# Fitting a minibinder to a DUF1727 domain-containing protein

The surface this binder covers centres on a target helix bearing aspartate, alanine, valine and tyrosine side chains, with a tryptophan and a loop arginine nearby. The target is a DUF1727 domain-containing protein from an unclassified Dietzia, and the sequence shown may be a single domain of it. The binder is a helical miniprotein of 74 residues.

Target sequence: MGADPAAAVRAVEVVDDVAGRYSTVDVDGRAAHLLLAKNPAGWQEALGMIDASADGLVIAVNGQVADGVDLSWLWDVRFESFEGVSVYASGERAADLSVRLSYAGVEHKLEPDPLSAIRRCPPGRVEVLANYTAFRDLGRAIAARKEQQP

Starting binder: SEEKELLKKFPSLTRFFIELKKKGPLSEKERKENLKIAKKLEKMLKNGGFDPNSEDVKKFERFLKNIKKKYFGI

Predicted complex (target, then binder):
């Protein structure tokens, strides 16, 4: 059979992300690797794990109470260019993140909706790095899309 | 202070506008360029999928309005 297994077509594979650091989902031919980063050290580690073979990178930052409200940590994290990688600044604080990335000289595009940002990346492997509520809300958006299928 | 709170909630946007305030008098060219940037950032905030009723967004919009009035006369 030449088609993807039925379980994999536009399917959302959500692993237990509470205990882990990631989940892997397919979004229209993008193998999105969702990574939750909770604190500045975690953000630095996650950014260091992104390799040049990725086709896209979505950085999604929200500023809700559950995220700690204080986003000054954006200036404690070192952002570096990702040559050959399509980078998107996303989330509720995408505009602020975009300014931070611009100060760091990191080429990127702005797409506040993380799901849309994944879909704008080239097909292939997409790394998604998000703080808590951005990670949560993206997972819910993916699940809701699946449930709305007839 | 309001600036200190905004530096926590919108650290990069707030830093940009604080830096702009510190530059002092701008040439007319610089003023026009910075106004274009400020309008672009305002549009990004409005269209960025934010909850328009968010108290944080309202506080930042008020901060931005005051800077625009004080610095750009609009």
């Amino acid at each position: 059979m030449g088609a993807d297994p039925a379980a994999a077509v536009r399917a959302v594979e959500v692993v237990d992300d509470v205990a882990g650091r990631y989940s892997t989902v397919d979004v229209d031919g993008r193998a999105a690797h969702l990574l939750l980063a909770k604190n500045p050290a975690g953000w630095q580690e996650a950014l260091g794990m992104i390799d040049a073979s990725a086709d896209g990178l979505v950085i999604a930052v929200n500023g809700q109470v559950a995220d700690g409200v204080d986003l000054s940590w954006l200036w404690d994290v070192r952002f570096e260019s990702f040559e050959g990688v399509s980078v998107y600044a996303s989330g509720e604080r995408a505009a602020d993140l975009s300014v931070r990335l611009s100060y760091a000289g990191v080429e990127h595009k702005l797409e506040p909706d993380p799901l849309s940002a994944i879909r704008r990346c080239p097909p292939g492997r997409v790394e998604v790095l998000a703080n808590y509520t951005a990670f949560r809300d993206l997972g819910r958006a993916i699940a809701a899309r699946k449930e709305q299928q007839p | 202070s309001e600036e200190k709170e905004l530096l926590k909630k919108f650290p990069s946007l707030t830093r940009f506008f604080i830096e702009l305030k510190k530059k002092g008098p701008l040439s007319e060219k610089e003023r026009k360029e910075n106004l274009k940037i400020a309008k672009k950032l305002e549009k990004m905030l409005k269209n960025g999928g934010f909850d328009p009723n968010s108290e944080d967004v309202k506080k930042f919009e008020r901060f931005l309005k005051n800077i625009k009035k004080k610095y750009f006369g609009i």

No laboratory measurements underlie these structures or binding outcomes; all are predictions. Each mutant is made from, and compared with, the best design so far, called the template.

## 1. F10Q

Problem: The binder's loop residue F10 rests against target R93. If F10Q went into the binder, would the complex be more or less stable?

Solution: Much less stable, by prediction. The mutant has no reliable placement on the target. An aromatic ring can lie along an arginine side chain, and flexible, polar glutamine probably cannot supply the same support.

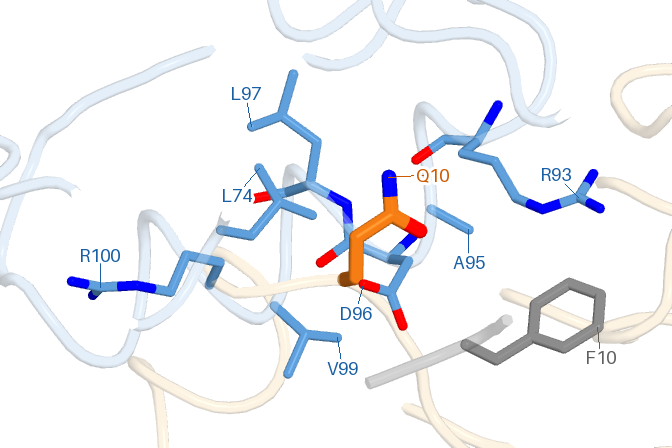
F10Q near target R93, A95 and D96, with the old side chain gray, the new one orange and target residues blue. Only one of the repeated predictions is pictured each time, with dashes for its possible hydrogen bonds; the text follows the consensus of the predictions, so the two can differ.

## 2. R15W

Problem: R15, in binder helix 2, lies against target W75. What would you expect R15W to do to the strength of binding, if anything?

Solution: Probably weaken it greatly, and no convincing complex is predicted. Arginine is slender and can bend along a tryptophan ring, whereas a second rigid ring system may not fit there.

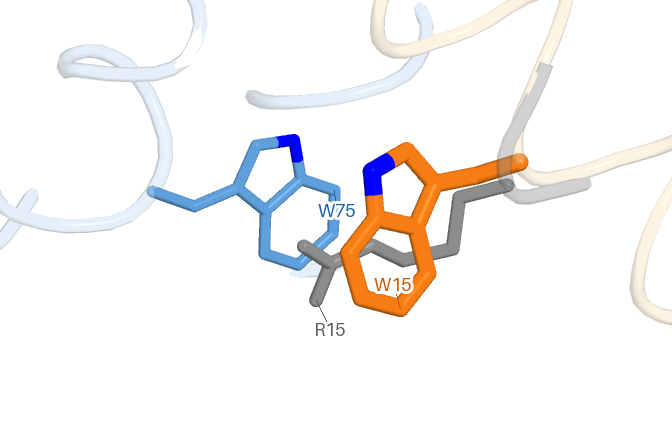
R15W beside target W75.

## 3. S12R

Problem: S12, in binder helix 2, hydrogen-bonds to target W75 and D96 and nestles against target V99 and R100. Does S12R weaken the interaction?

Solution: Yes, the predicted interaction weakens sharply, leaving the binder's position uncertain. Serine appears to occupy a tight recess. Arginine would likely overfill it and bring a positive charge close to target R100.

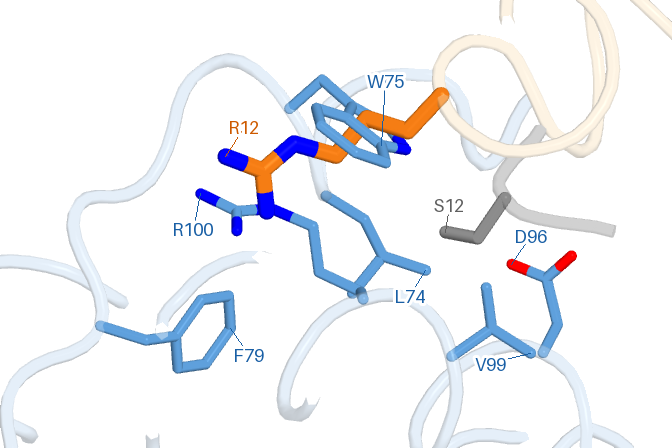
S12R among target W75, D96, V99 and R100.

## 4. K9R+E19L

Problem: The backbone of K9, in binder helix 1, hydrogen-bonds to target R93, while E19 in helix 2 hydrogen-bonds to target Y103. Is the effect of K9R+E19L on affinity positive, negative or null?

Solution: Strongly negative, as computed, with no trustworthy binding arrangement. Leucine cannot keep glutamate's hydrogen bond, and arginine may sit poorly beside target R93. This mutant cannot separate the two effects.

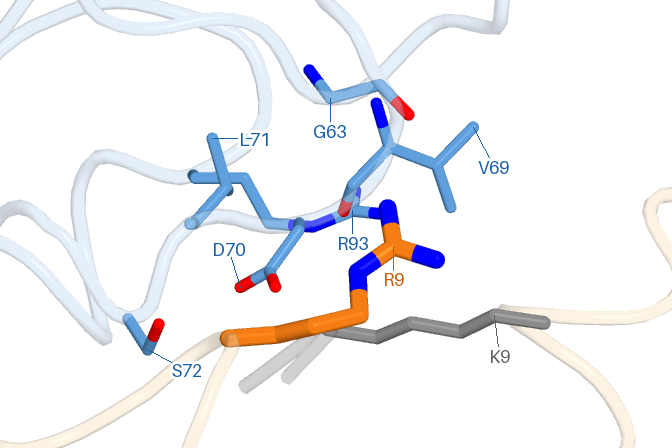
K9R near target D70, L71 and R93.

## 5. K4E+S54D

Problem: Neither K4 in binder helix 1 nor S54 in a binder loop keeps a lasting contact with the target. Is K4E+S54D harmful or helpful to the complex?

Solution: Helpful, in the prediction, and this mutant becomes the template. D54 forms a salt bridge with target R93, while E4 stays out of contact. The binder loses the K9 backbone bond to R93 and the F50 contact with target E92. The new charge pair is a plausible source of the gain, although E4 may contribute too.

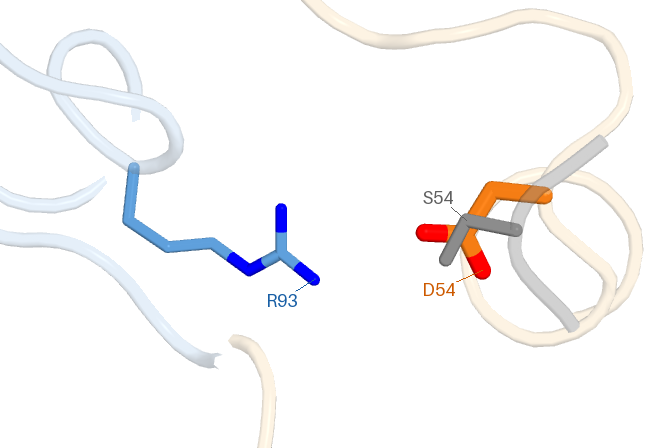
S54D beside target R93.

## 6. E33R

Problem: E33, in binder helix 3, has no regular partner on the target. Can E33R be regarded as beneficial for engaging the target?

Solution: Yes, it is predicted to be beneficial, and it joins the template. R33 hydrogen-bonds to the backbone of target Y103, and the binder shifts. Binder K9 regains its backbone bond to target R93 and presses against that residue despite their like charges. Binder K8 leaves target D70 and L71, and binder P11 leaves target W75. Arginine can donate a hydrogen bond to a backbone carbonyl, as glutamate cannot, which may secure this edge of the interface.

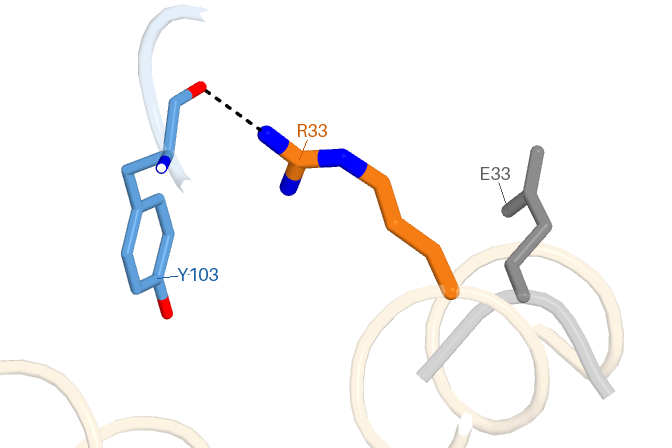
E33R beside target Y103.

## 7. K9R

Problem: Binder K9 now lies against target R93, bonded to it through the backbone. If K9R alone went into the binder, would the complex be more or less stable?

Solution: Far less stable in the model, with no dependable docking. The charge is unchanged, so arginine's broader tip may be crowding R93. K9R could therefore have been enough to spoil mutant 4, though that template was different.

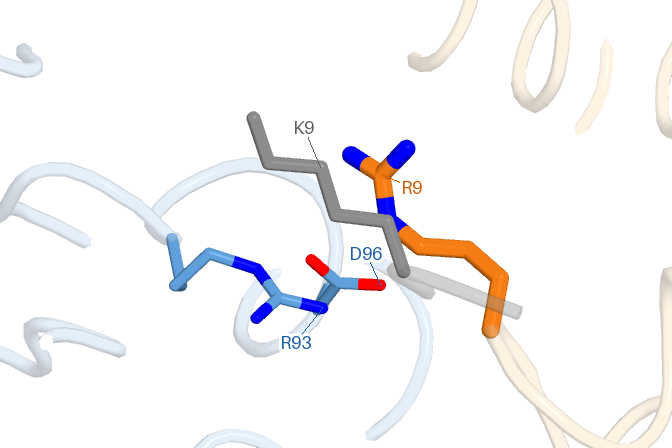
K9R near target R93 and D96.

## 8. F50I

Problem: The binder's loop residue F50 now leans on target L110 and P112. What would you expect F50I to do to binding strength?

Solution: Probably weaken it a great deal, according to the prediction. I50 makes no lasting contact with the target. Elsewhere, binder K9 stops packing against target R93, and binder R33 loses its bond to target Y103. Isoleucine is hydrophobic but shorter than phenylalanine, so it may fail to reach this patch and let the whole interface loosen.

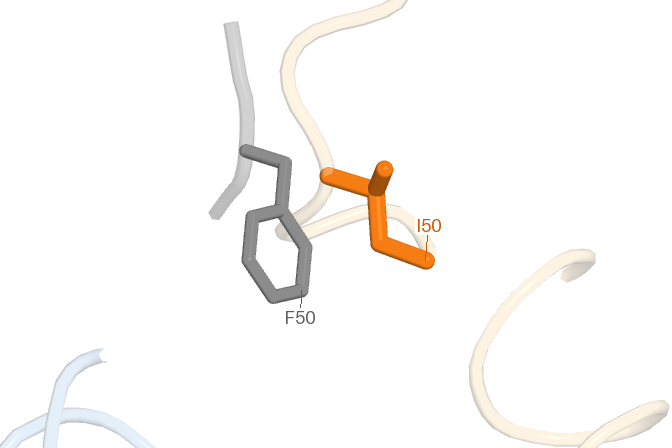
F50I, with no target residue near enough to draw.

## 9. L13I+R15K

Problem: In binder helix 2, L13 touches target V99 and bonds through its backbone to target D96, while R15 lies on target W75. Does L13I+R15K weaken the interaction?

Solution: No, the predicted interaction is essentially unaffected, and the template stays as it is. I13 keeps the backbone bond but packs against target A95 and D96, and K15 still meets W75. The binder shifts, restoring its K8 contacts but losing others, including the R33 bond and a salt bridge from K40 to target E107. These conservative substitutions seem to trade contacts of similar worth.

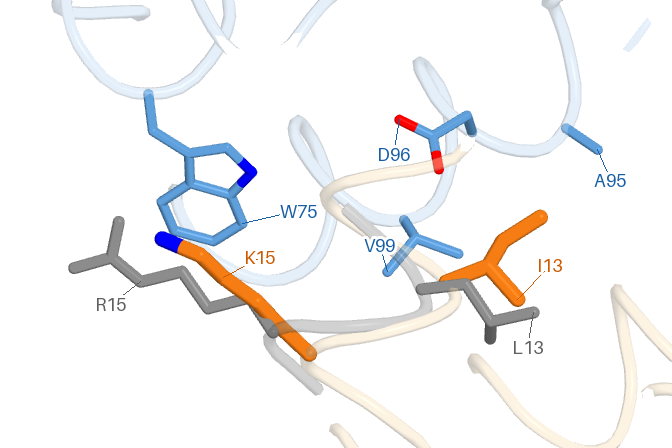
L13I+R15K with target W75, A95, D96 and V99.

## 10. K9I+S12V

Problem: Binder K9 adjoins target R93, and binder S12 hydrogen-bonds to target W75 and D96. Is the effect of K9I+S12V on affinity positive, negative or null?

Solution: The computed effect is strongly negative, and no clear binding mode emerges. Valine lacks serine's hydroxyl and adds a branch in a confined spot, while isoleucine may fit poorly against R93. Either substitution, or both, could be responsible.

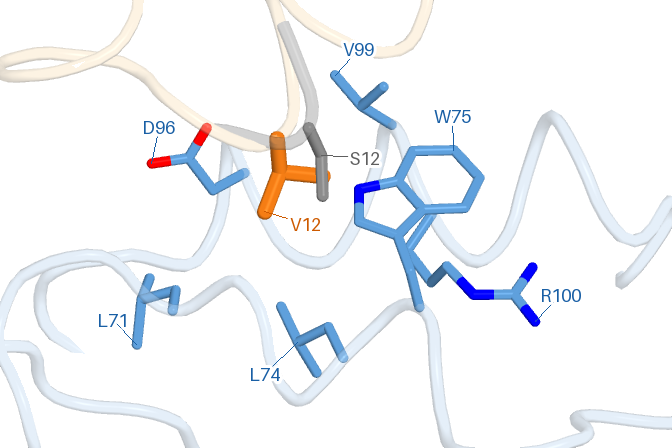
S12V among target W75, D96, V99 and R100.

## 11. L13F+R33E

Problem: Binder L13 contacts target D96 and V99, and binder R33 bonds to the backbone of target Y103. Is L13F+R33E harmful or helpful to the complex?

Solution: Very harmful, by prediction, and the binder cannot be placed with confidence. R33E reverses an earlier gain, and phenylalanine may be too bulky where leucine and isoleucine fit. The share belonging to each is unknown.

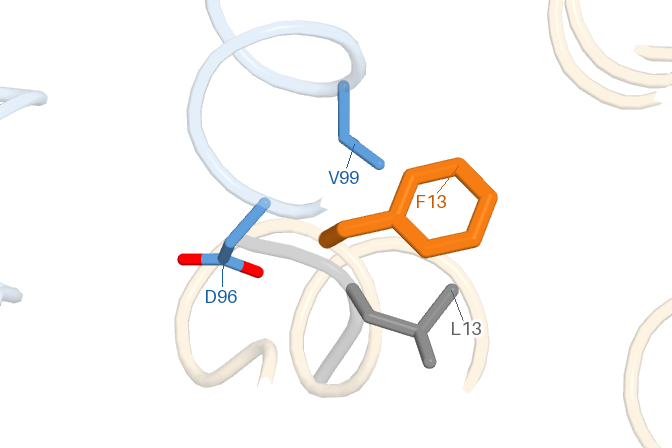
L13F near target D96 and V99.

## 12. R15M+E19Y

Problem: Along binder helix 2, R15 rests on target W75 and E19 on target Y103. Can R15M+E19Y be regarded as beneficial for engaging the target?

Solution: No, it is predicted to be highly detrimental, with no well-defined complex. Hydrophobic side chains might seem natural partners for these rings. However, R15 and E19 are a helical turn apart and may steady the helix through their opposite charges, which this pair of substitutions removes.

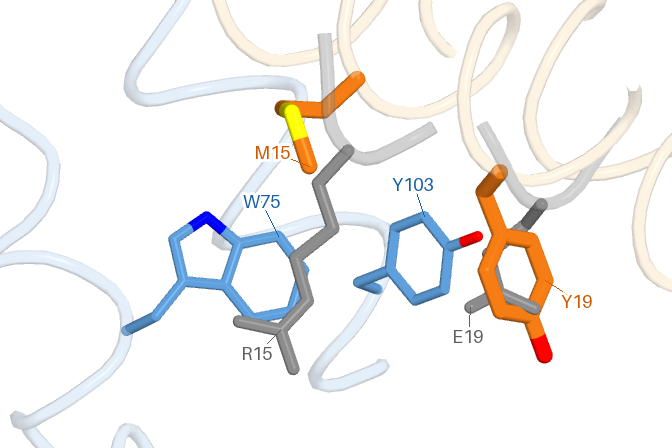
R15M+E19Y beside target W75 and Y103.

## 13. E19P

Problem: E19 meets target Y103 from within binder helix 2. If E19P went into the binder, would the complex be more or less stable?

Solution: Much less stable, as modelled, with no credible bound position. Proline lacks the backbone amide hydrogen that a helix uses for bonding. It probably distorts the helix that also presents S12, L13 and R15.

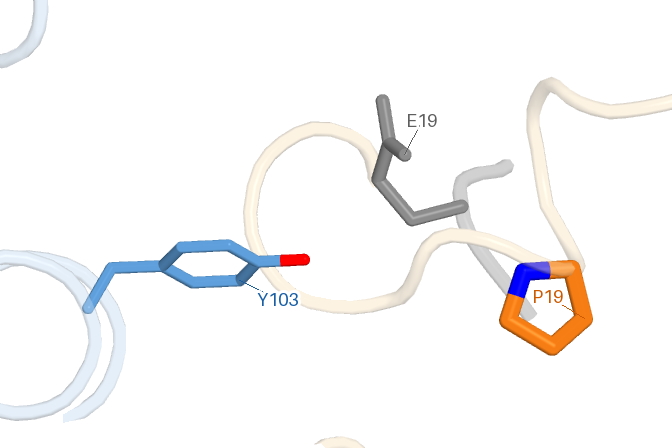
E19P beside target Y103.

## 14. V57I

Problem: V57, in binder helix 4, makes no consistent target contact. What would you expect V57I to do to binding strength, if anything?

Solution: Probably strengthen it. The prediction improves, and V57I enters the template. I57 only grazes target A95, while binder L41 gains contact with target S102. The extra methylene group may fill out the binder's own packing and help seat helix 3, since the direct contact seems too slight to explain the gain.

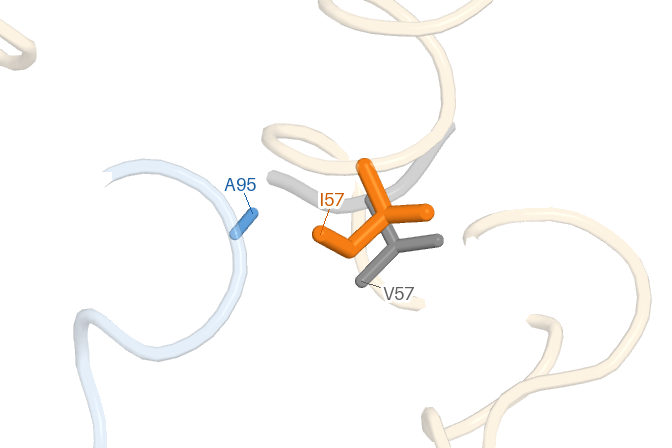
V57I near target A95.

## 15. F16Y

Problem: F16, in binder helix 2, sits against target V99 and Y103. Does F16Y weaken the interaction?

Solution: Yes, it greatly weakens the predicted interaction. Y16 keeps the same partners, but binder I37 loses contact with Y103. A hydrogen bond from binder S12 to target D96, not steady in the current template, reappears. The added hydroxyl may be costly to bury among these hydrophobic side chains.

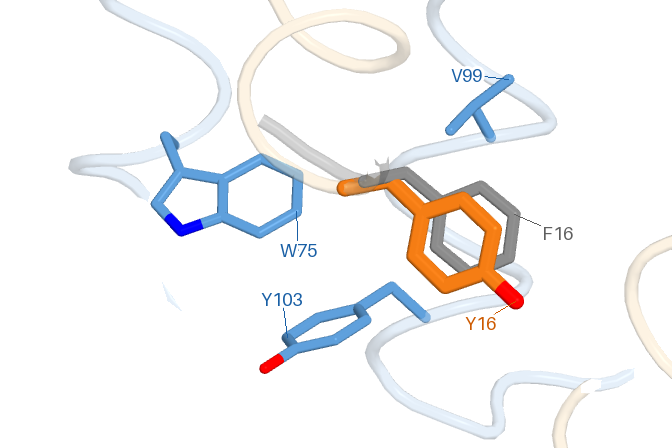
F16Y among target W75, V99 and Y103.

## 16. M44N

Problem: M44, in binder helix 3, lies across target H108 and L110. Is the effect of M44N on affinity positive, negative or null?

Solution: Negative, as computed. N44 hydrogen-bonds to target S98 and H108 and still touches L110, and binder S12 gains a bond to target D96. However, binder K9 and F10 lose their packing against target R93, as does binder F16 against target V99. Polar groups must give up water to bond at an interface, so the new bonds probably cannot repay the lost packing.

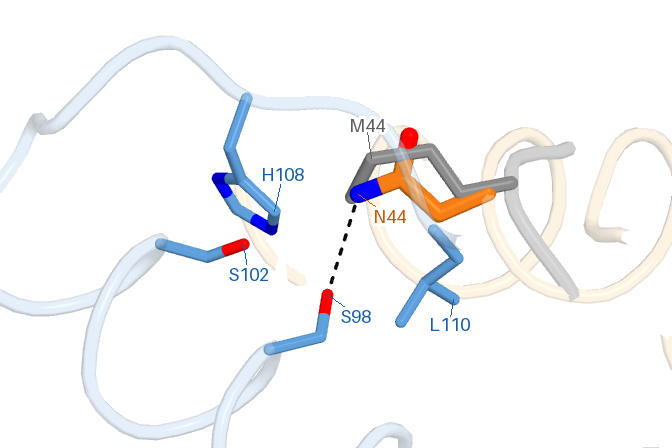
M44N among target S98, S102, H108 and L110.

## 17. N47E

Problem: N47, in binder helix 3, has no persistent contact with the target. Is N47E harmful or helpful to the complex?

Solution: Neither. It is predicted to be roughly neutral and is not carried forward. E47 also finds no target partner, and its charge is probably accommodated by the surrounding water.

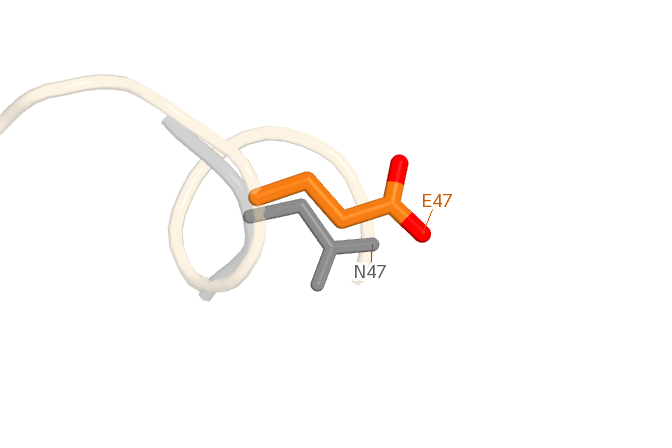
N47E, with no target residue close enough to show.

## 18. K39E

Problem: K39, also in binder helix 3, likewise lacks a steady target partner. Can K39E be regarded as beneficial for engaging the target?

Solution: No, it is predicted to be detrimental. E39 stays out of contact, and binder S12 even gains hydrogen bonds to target W75 and D96. The contacts do not explain the loss.

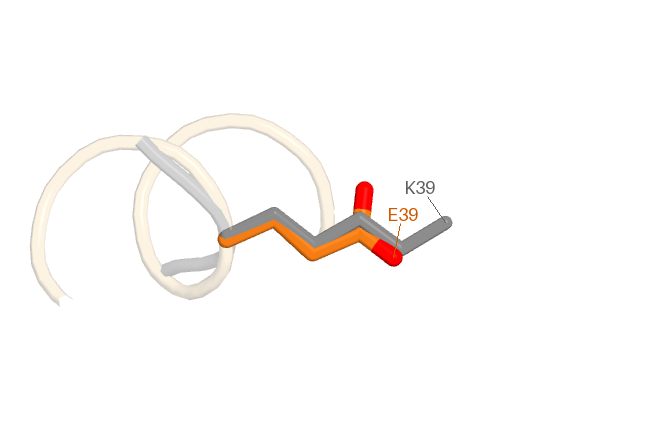
K39E, with no target residue within drawing range.

## The best design

The best design is mutant 14, which carries K4E+E33R+S54D+V57I. It is predicted to bind far better than the starting binder, and its interface is modelled with confidence.

Final binder: SEEEELLKKFPSLTRFFIELKKKGPLSEKERKRNLKIAKKLEKMLKNGGFDPNDEDIKKFERFLKNIKKKYFGI

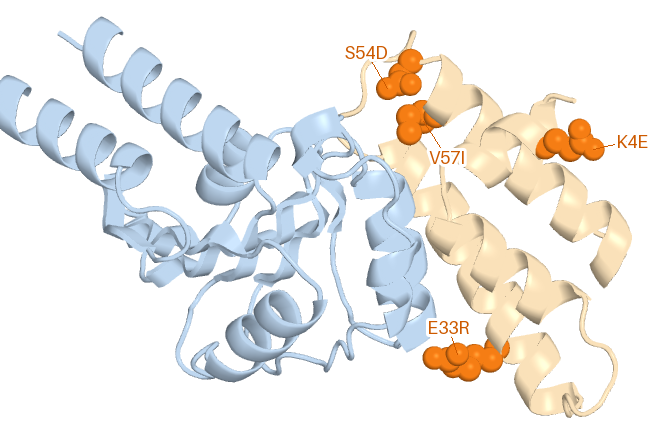
The whole final complex, with the target pale blue, the binder pale orange and the side chains of K4E+E33R+S54D+V57I as orange spheres.

## What does this target want from a binder?

The predictions favor a close fit between binder helix 2 and target W75, D96, V99 and Y103. That means a small serine at position 12, an aliphatic residue at 13, a long, positively charged side chain at 15 and phenylalanine at 16. Glutamate is the safest choice at 19, although only proline was tried there alone.

Around this centre, they favor lysine at binder position 9 and phenylalanine at 10 against target R93, with methionine at 44 and phenylalanine at 50 covering the patch around target L110. The gains come at the margins: arginine at 33 reaching the backbone of target Y103, isoleucine at 57, and aspartate at 54 together with glutamate at 4.

The predictions argue against arginine at 9 or 12, tryptophan at 15, proline within helix 2, a shorter side chain at 50 and charge reversal at 39. They also disfavor added polarity at 10, 16 and 44, where hydrophobic packing appears to be worth more than extra hydrogen bonds.